# Tuning a minibinder against a CheW-like domain

The target was a CheW-like domain-containing protein from Paenibacillus: MLTAESEQYIVSRLGGEKHAINIRDIDEIIKMEHITGVPNSKPFIKGVINLRGRIVPVISMCRRFGIPETPVKAQSRIIVVRYKQEAMGIIVDAVEKVTSFQEIESPLESHESDGAQYMDGIGQSSEGLISILNIERLFGEG

The starting minibinder: MITLDEAFEQLFEIRKEAKKYKIDPNSARGRLKRIAEKLYEQGDEDDAKLVESLAEALAKELKKLENQ

A model of the two together, with the target as the first chain:
């Protein structure tokens, strides 16, 4: 674990901004499907999906970050991420590319959004700075 | 007609197979690049470019596994 440039990241668009997820944390990327609502769930939980017999909760990252939701589009996808034995679906507006980063910076003071608490770091790319999600904190264990 | 979703399915299936068997990185790259070629033929240029980046990322991941 001496260089971050050996890690591969999926870059996706969410609410007009780009976010990166380490591909190691991803089980699969699937097209949108019907999400069954769950009564009395937390506001950022959209519901659940049946993923080949497994019930997987799906969250709205926009609600988690406190930003306006965007409508589901033809390019929208569910990224199924895993932390330990738990999985959850994350809705993204598009999957854009796979990349690695030459440098990853601390997220503490380079971001203006409240979403910084869910970031592992800031990756530098030719297109600018890309926030790297901390999957553990998305599960609410932070 | 081929879709971007078929590339995602192929990528993650190959990653699952790689946990059980040694997979030639060039062969895995080729499987995804053939999907990218079909996407180009369909005029889905942005999707094809994404799949090419998936192919290269998969090959890099598999090369690292060969060195472990």

All structures and binding outcomes described here came from computational prediction, not measurement.

## The two contact helices

The first design was R15→K/K60→R. Binder R15, on helix 1, lay against target I23 and hydrogen-bonded to the backbone of I23 and I26, while K60, on helix 3, grazed target Q8. By the model's reckoning, the variant bound about as well as the parent sequence, which was retained. K15 kept only the I23 hydrogen bond, and binder S53 lost one to target V98, but R60 gained one to Q8, perhaps compensating.

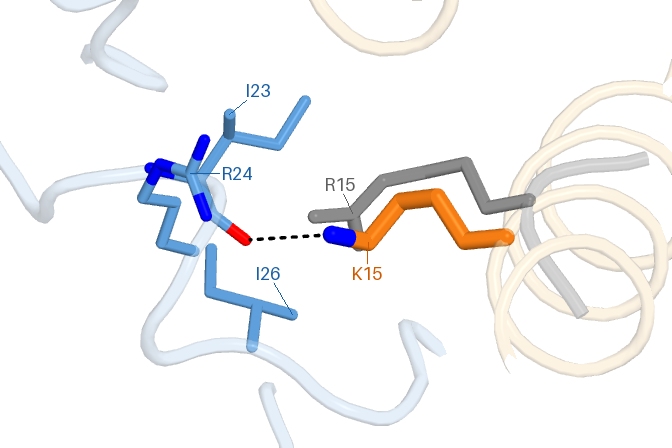
R15→K beside target I23, R24 and I26, with the old side chain gray, the new one orange and target residues blue. In every panel, a dashed line is a polar contact in that particular model; the discussion ignores those that don't recur across predictions.

In D5→Y/A57→N, binder D5 had touched target K31 and formed a salt bridge with R77, and A57 had met target Q8 and V98. The binder was expected to bind far less tightly. It could not be reliably placed on the target; either the lost charge or crowding at 57 might have been responsible.

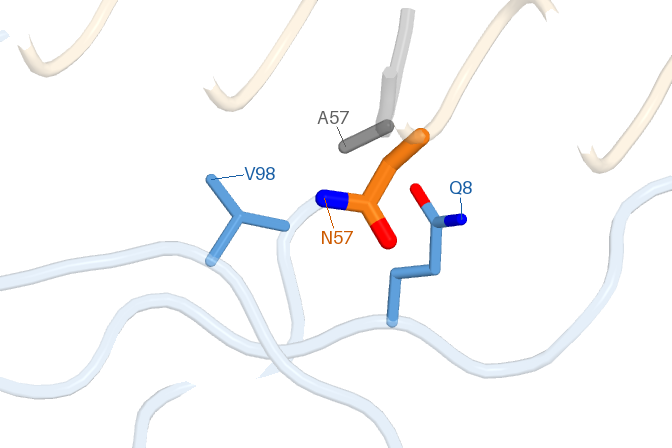
A57→N with target Q8 and V98.

F8→T/F12→Y changed two helix 1 rings: F8 had rested on target I29 and V95, and F12 on target I26 through I29. The predicted bottom line was poorer binding. The binder's position became uncertain, possibly because both mutations put hydroxyl groups into largely nonpolar contacts.

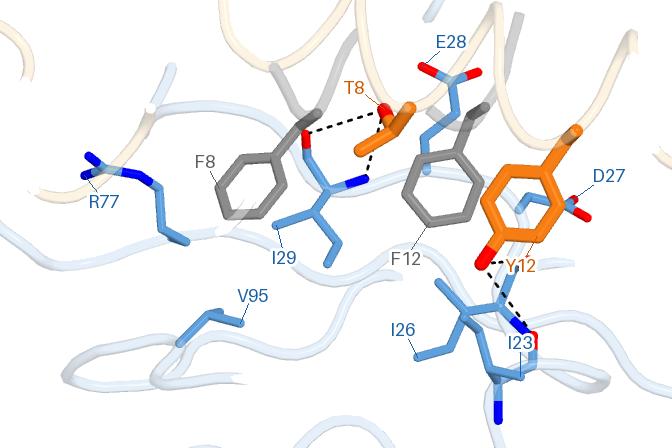
F8→T/F12→Y near target I26 through I29 and V95.

L50→F enlarged a helix 3 leucine that sat against target V95 and K97. What followed in the model was a large impairment of binding. No dependable complex emerged, and the rigid ring may not have fitted the leucine's space.

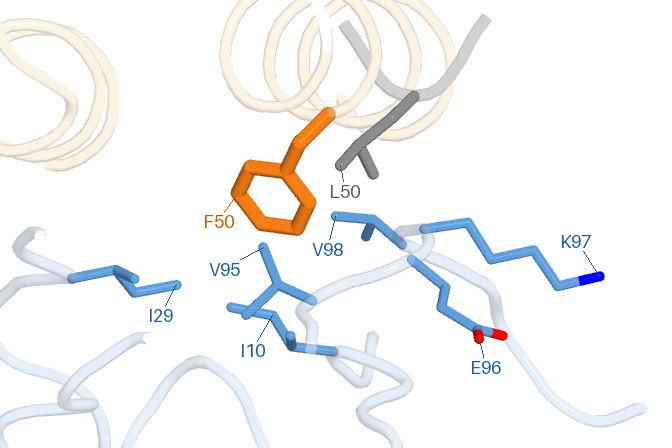
L50→F near target I10, I29 and V95 through V98.

S53→L replaced a serine that touched target V98 and hydrogen-bonded to its backbone. This variant was predicted to be a much weaker binder. Its placement was unclear, but leucine lacks a hydroxyl and could have been too bulky so near the target strand.

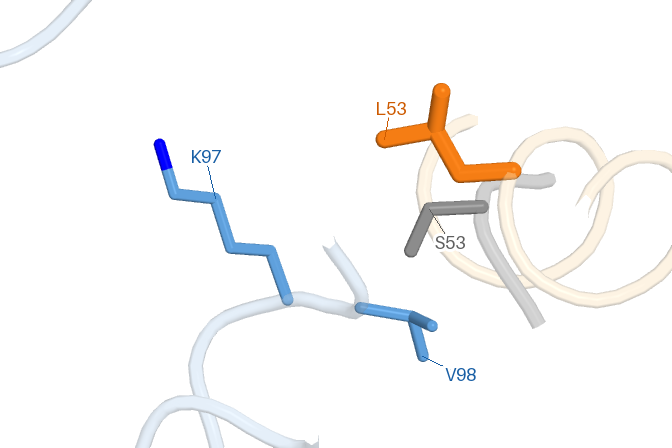
S53→L with target K97 and V98.

F8→Q/A57→T altered the ring on target I29 and V95 and the alanine facing target Q8 and V98. In the prediction, it fell far short of the parent sequence. With no trustworthy structure, lost nonpolar contact at 8 and added branching at 57 both remained suspects.

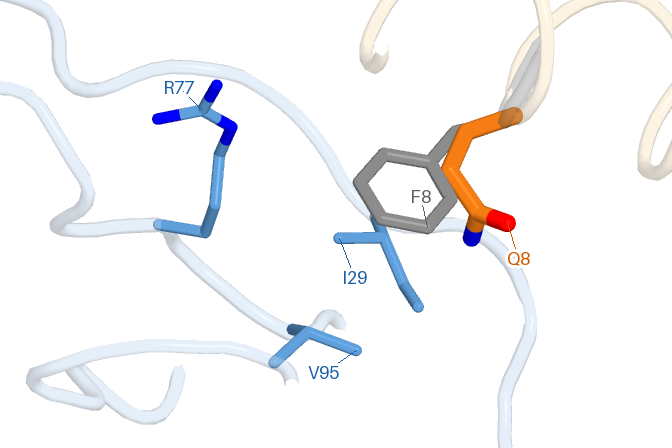
F8→Q, overlaid on the parent's pose, near target I29, R77 and V95.

L54→E/A57→L changed two helix 3 residues that touched target V98, with A57 also meeting Q8. The model judged this a far weaker binder. It settled on no clear arrangement; a charge beside valine or extra bulk at 57 could have been the cause.

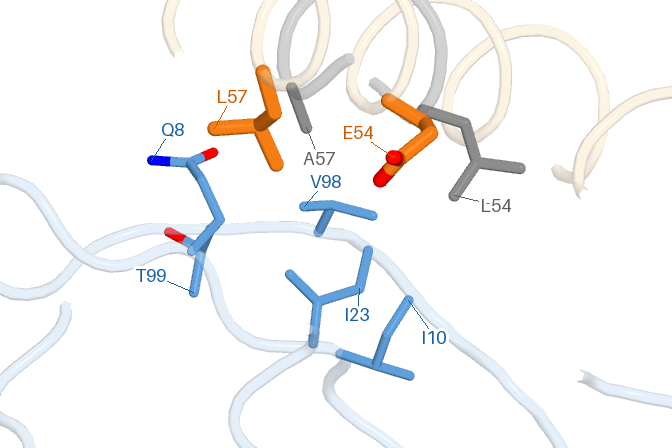
L54→E/A57→L, overlaid on the parent's pose, near target Q8, I10 and V98.

## Around target I23

R15→L, again made on the starting sequence, replaced the arginine that hydrogen-bonded to the target backbone at I23 and I26. The binder was expected to bind more tightly, and this became the parent sequence. L15 lost those bonds but still touched I23, now joined by binder L11 and F12, while E61 reached target Q8. A nonpolar neighbor probably suited the isoleucine better than a charged one.

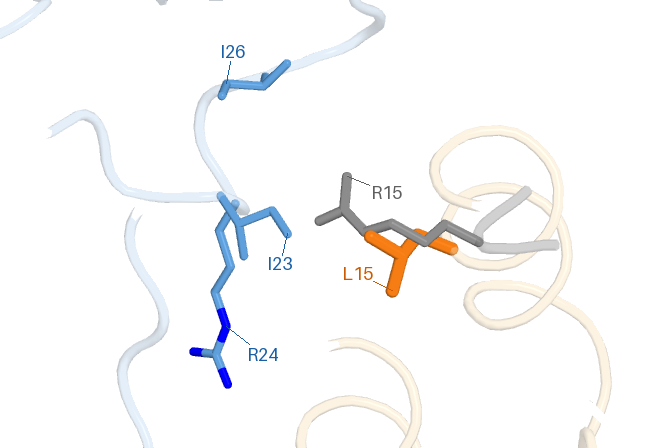
R15→L with target I23, R24 and I26.

L15→K then exchanged that leucine against target I23 for lysine. The computed verdict was poorer binding. K15 hydrogen-bonded to the I23 backbone, but L11 and F12 left I23, and binder E61 lost a salt bridge with target R24. The hydrogen bond apparently did not repay those losses.

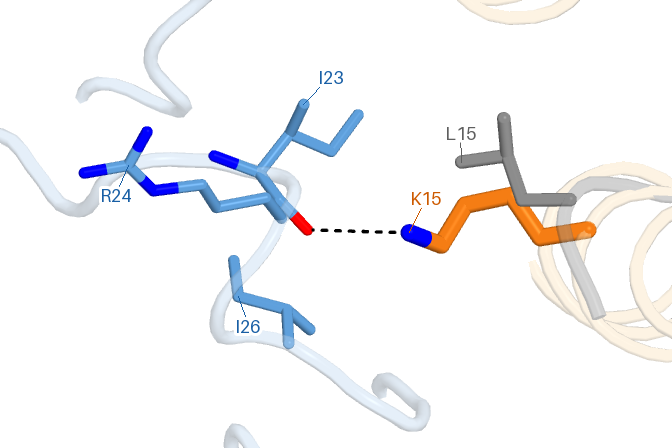
L15→K with target I23, R24 and I26.

## The charged rim and its neighbors

D5→K/I23→V reversed the charge facing target K31 and R77 and trimmed the binder's own I23, a loop residue without steady target contact. Predicted binding was severely impaired. The complex was poorly defined, and repulsion between K5 and those positive residues was a plausible cause, though not isolated.

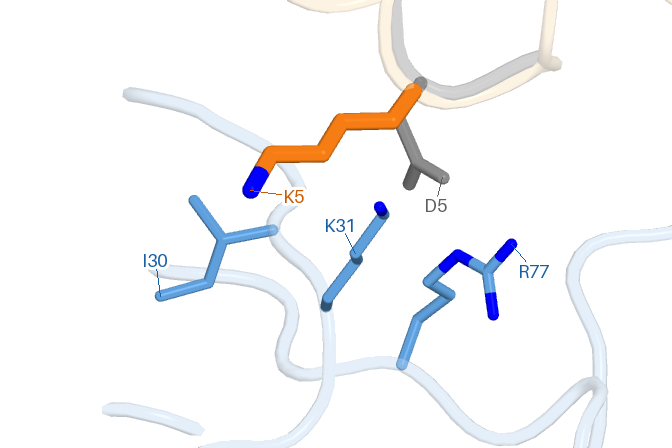
D5→K, overlaid on the parent's pose, near target I30, K31 and R77.

F8→A/D47→L removed the ring on target I29 and V95, along with a helix 3 aspartate that had no lasting target contact. The variant was modelled as a much weaker binder. It had no reliable position on the target. Alanine may have left a gap, although D47→L could also have contributed.

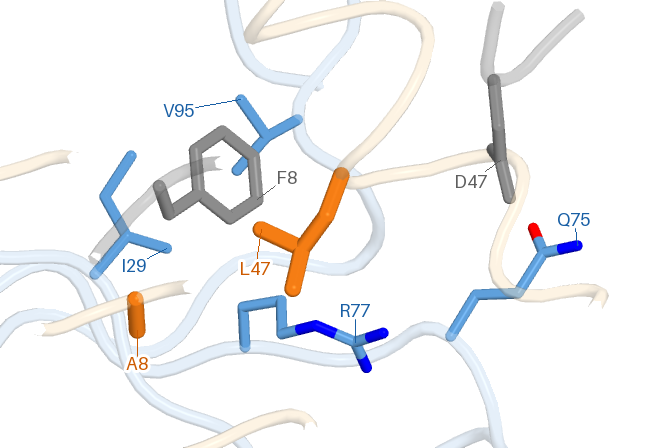
F8→A/D47→L near target I29, Q75, R77 and V95.

D47→L/E61→V paired the same aspartate mutation with replacement of E61, which touched target Q8 and I23 and formed a salt bridge with R24. It greatly underperformed the parent sequence in predicted binding. Its placement was again doubtful; the lost salt bridge or the recurring D47→L might have been to blame.

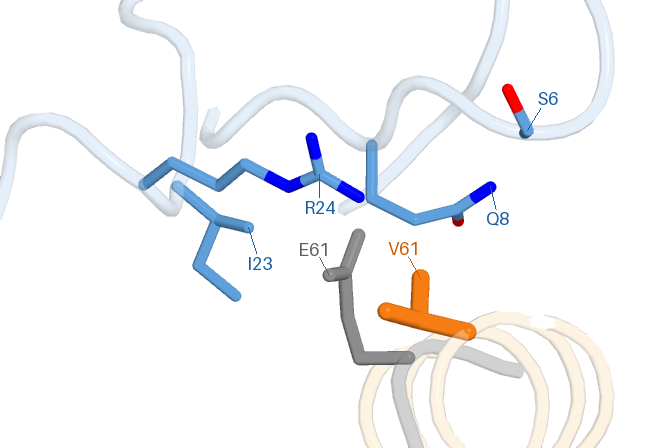
E61→V, overlaid on the parent's pose, near target Q8, I23 and R24.

## Along helix 3

V51→I/A59→V enlarged two helix 3 residues, neither in steady contact with the target. By the model's estimate, this was a stronger binder, and both mutations were carried forward. The new residues also stayed off the target, but binder S53, L54 and E61 gained contact with target V98, I10 and R24, respectively, while L11, F12 and L15 lost target I23. Changed packing within the binder may have shifted how helix 3 sat.

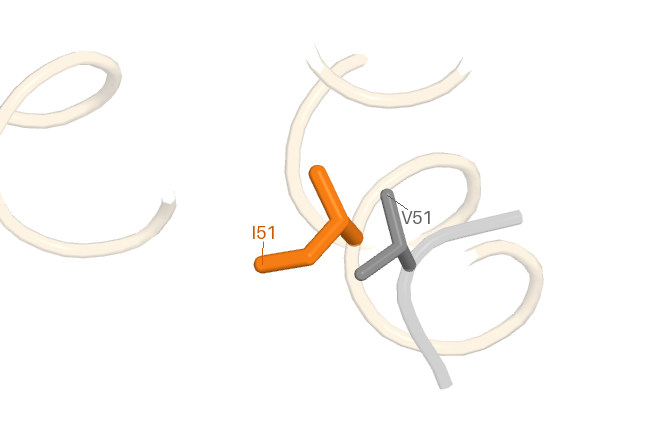
V51→I, with no target residue close enough to draw.

In L4→M/L54→I, binder L4 had only brushed target R77, whereas L54 lay against target I10 and V98. The binder was expected to bind about as tightly, so the parent sequence stayed. M4 remained marginal, and I54 kept V98 but lost I10. New contacts from F8 to target R77 and L58 to target I23 may have offset that.

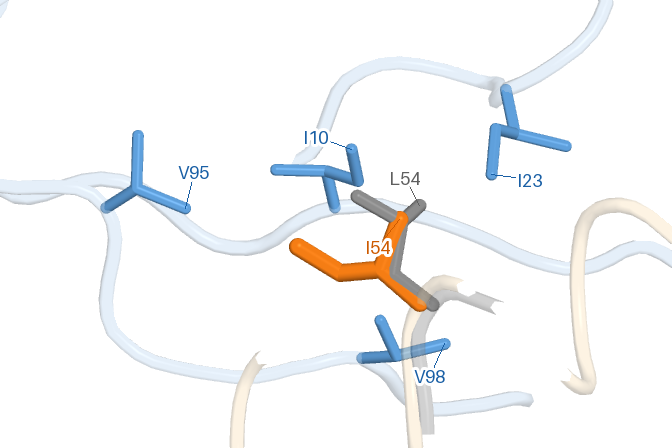
L54→I near target I10, I23, V95 and V98.

L50→I swapped the leucine on target V95 and K97 for its isomer. The predicted result was far poorer binding. I50 met target E96 instead, while binder D5 gained packing against target R77. Together with L50→F, this suggested that the site needed leucine's shape as well as its nonpolar character.

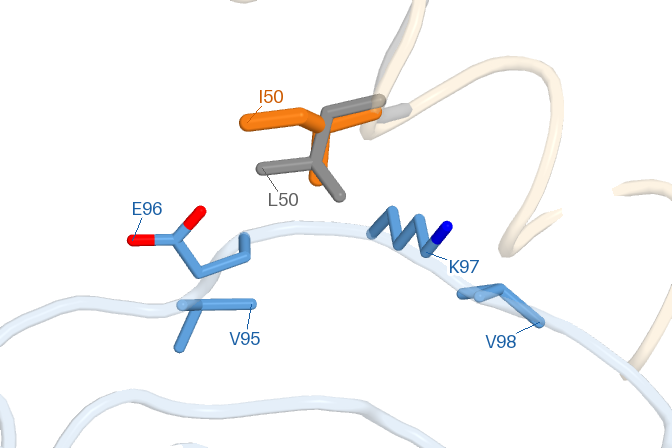
L50→I with target V95 through V98.

K60→N/E61→H changed residues lying against target Q8 and R24, respectively. What followed was an enhancement of modelled binding, and both mutations were kept. N60 hydrogen-bonded to Q8 and H61 stayed against R24, although binder K64 lost a salt bridge with target E7. The amide pairing or the histidine ring beside arginine may have helped, but neither was tested alone.

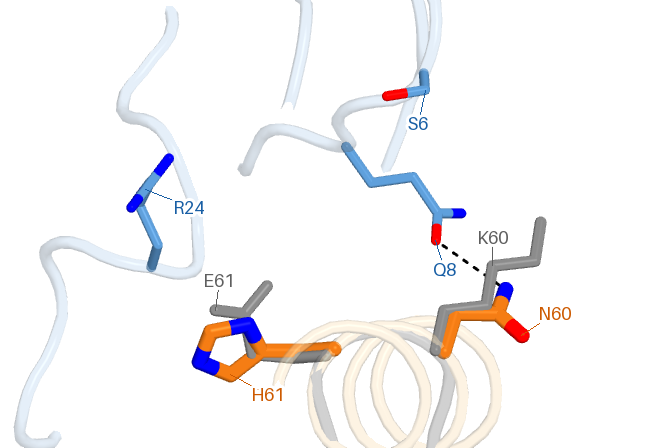
K60→N/E61→H with target S6, Q8 and R24.

## The whole interface

The best design carried R15→L/V51→I/A59→V/K60→N/E61→H. It had a confidently modelled interface and was predicted to bind far better than the start.

Its sequence: MITLDEAFEQLFEILKEAKKYKIDPNSARGRLKRIAEKLYEQGDEDDAKLIESLAEALVNHLKKLENQ

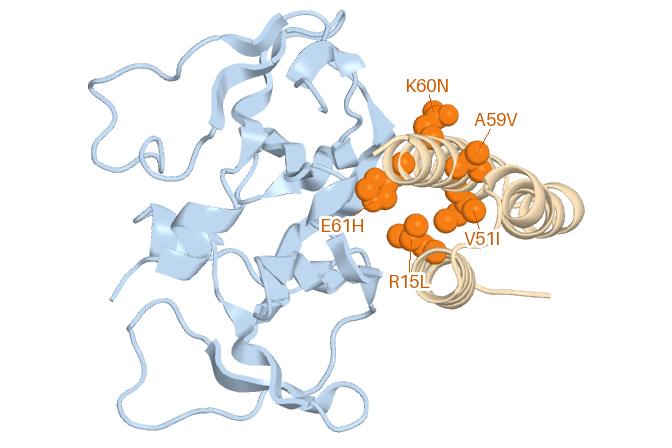
The final complex, with the target pale blue, the binder pale orange and side chains differing from the start as orange spheres.

The predictions favored a nonpolar binder face against the target's strands: phenylalanines at 8 and 12 over target I26 through I29 and V95, leucine at 50 on V95 and K97, and leucine or isoleucine at 54 on V98. Small residues suited 53 and 57, and leucine outdid arginine and lysine at 15. Away from the target, the larger I51/V59 pair was preferred.

At the rim, they favored polar partners: aspartate at 5 for target R77, and N60 with H61 for target Q8 and R24.

The clearest things to avoid were phenylalanine or isoleucine at 50 and leucine at 53. Replacing binder D5, F8, F12 or D47, enlarging A57, charging position 54 or putting valine at 61 also accompanied weaker predicted binding, but only in paired mutations, so their individual effects remained uncertain.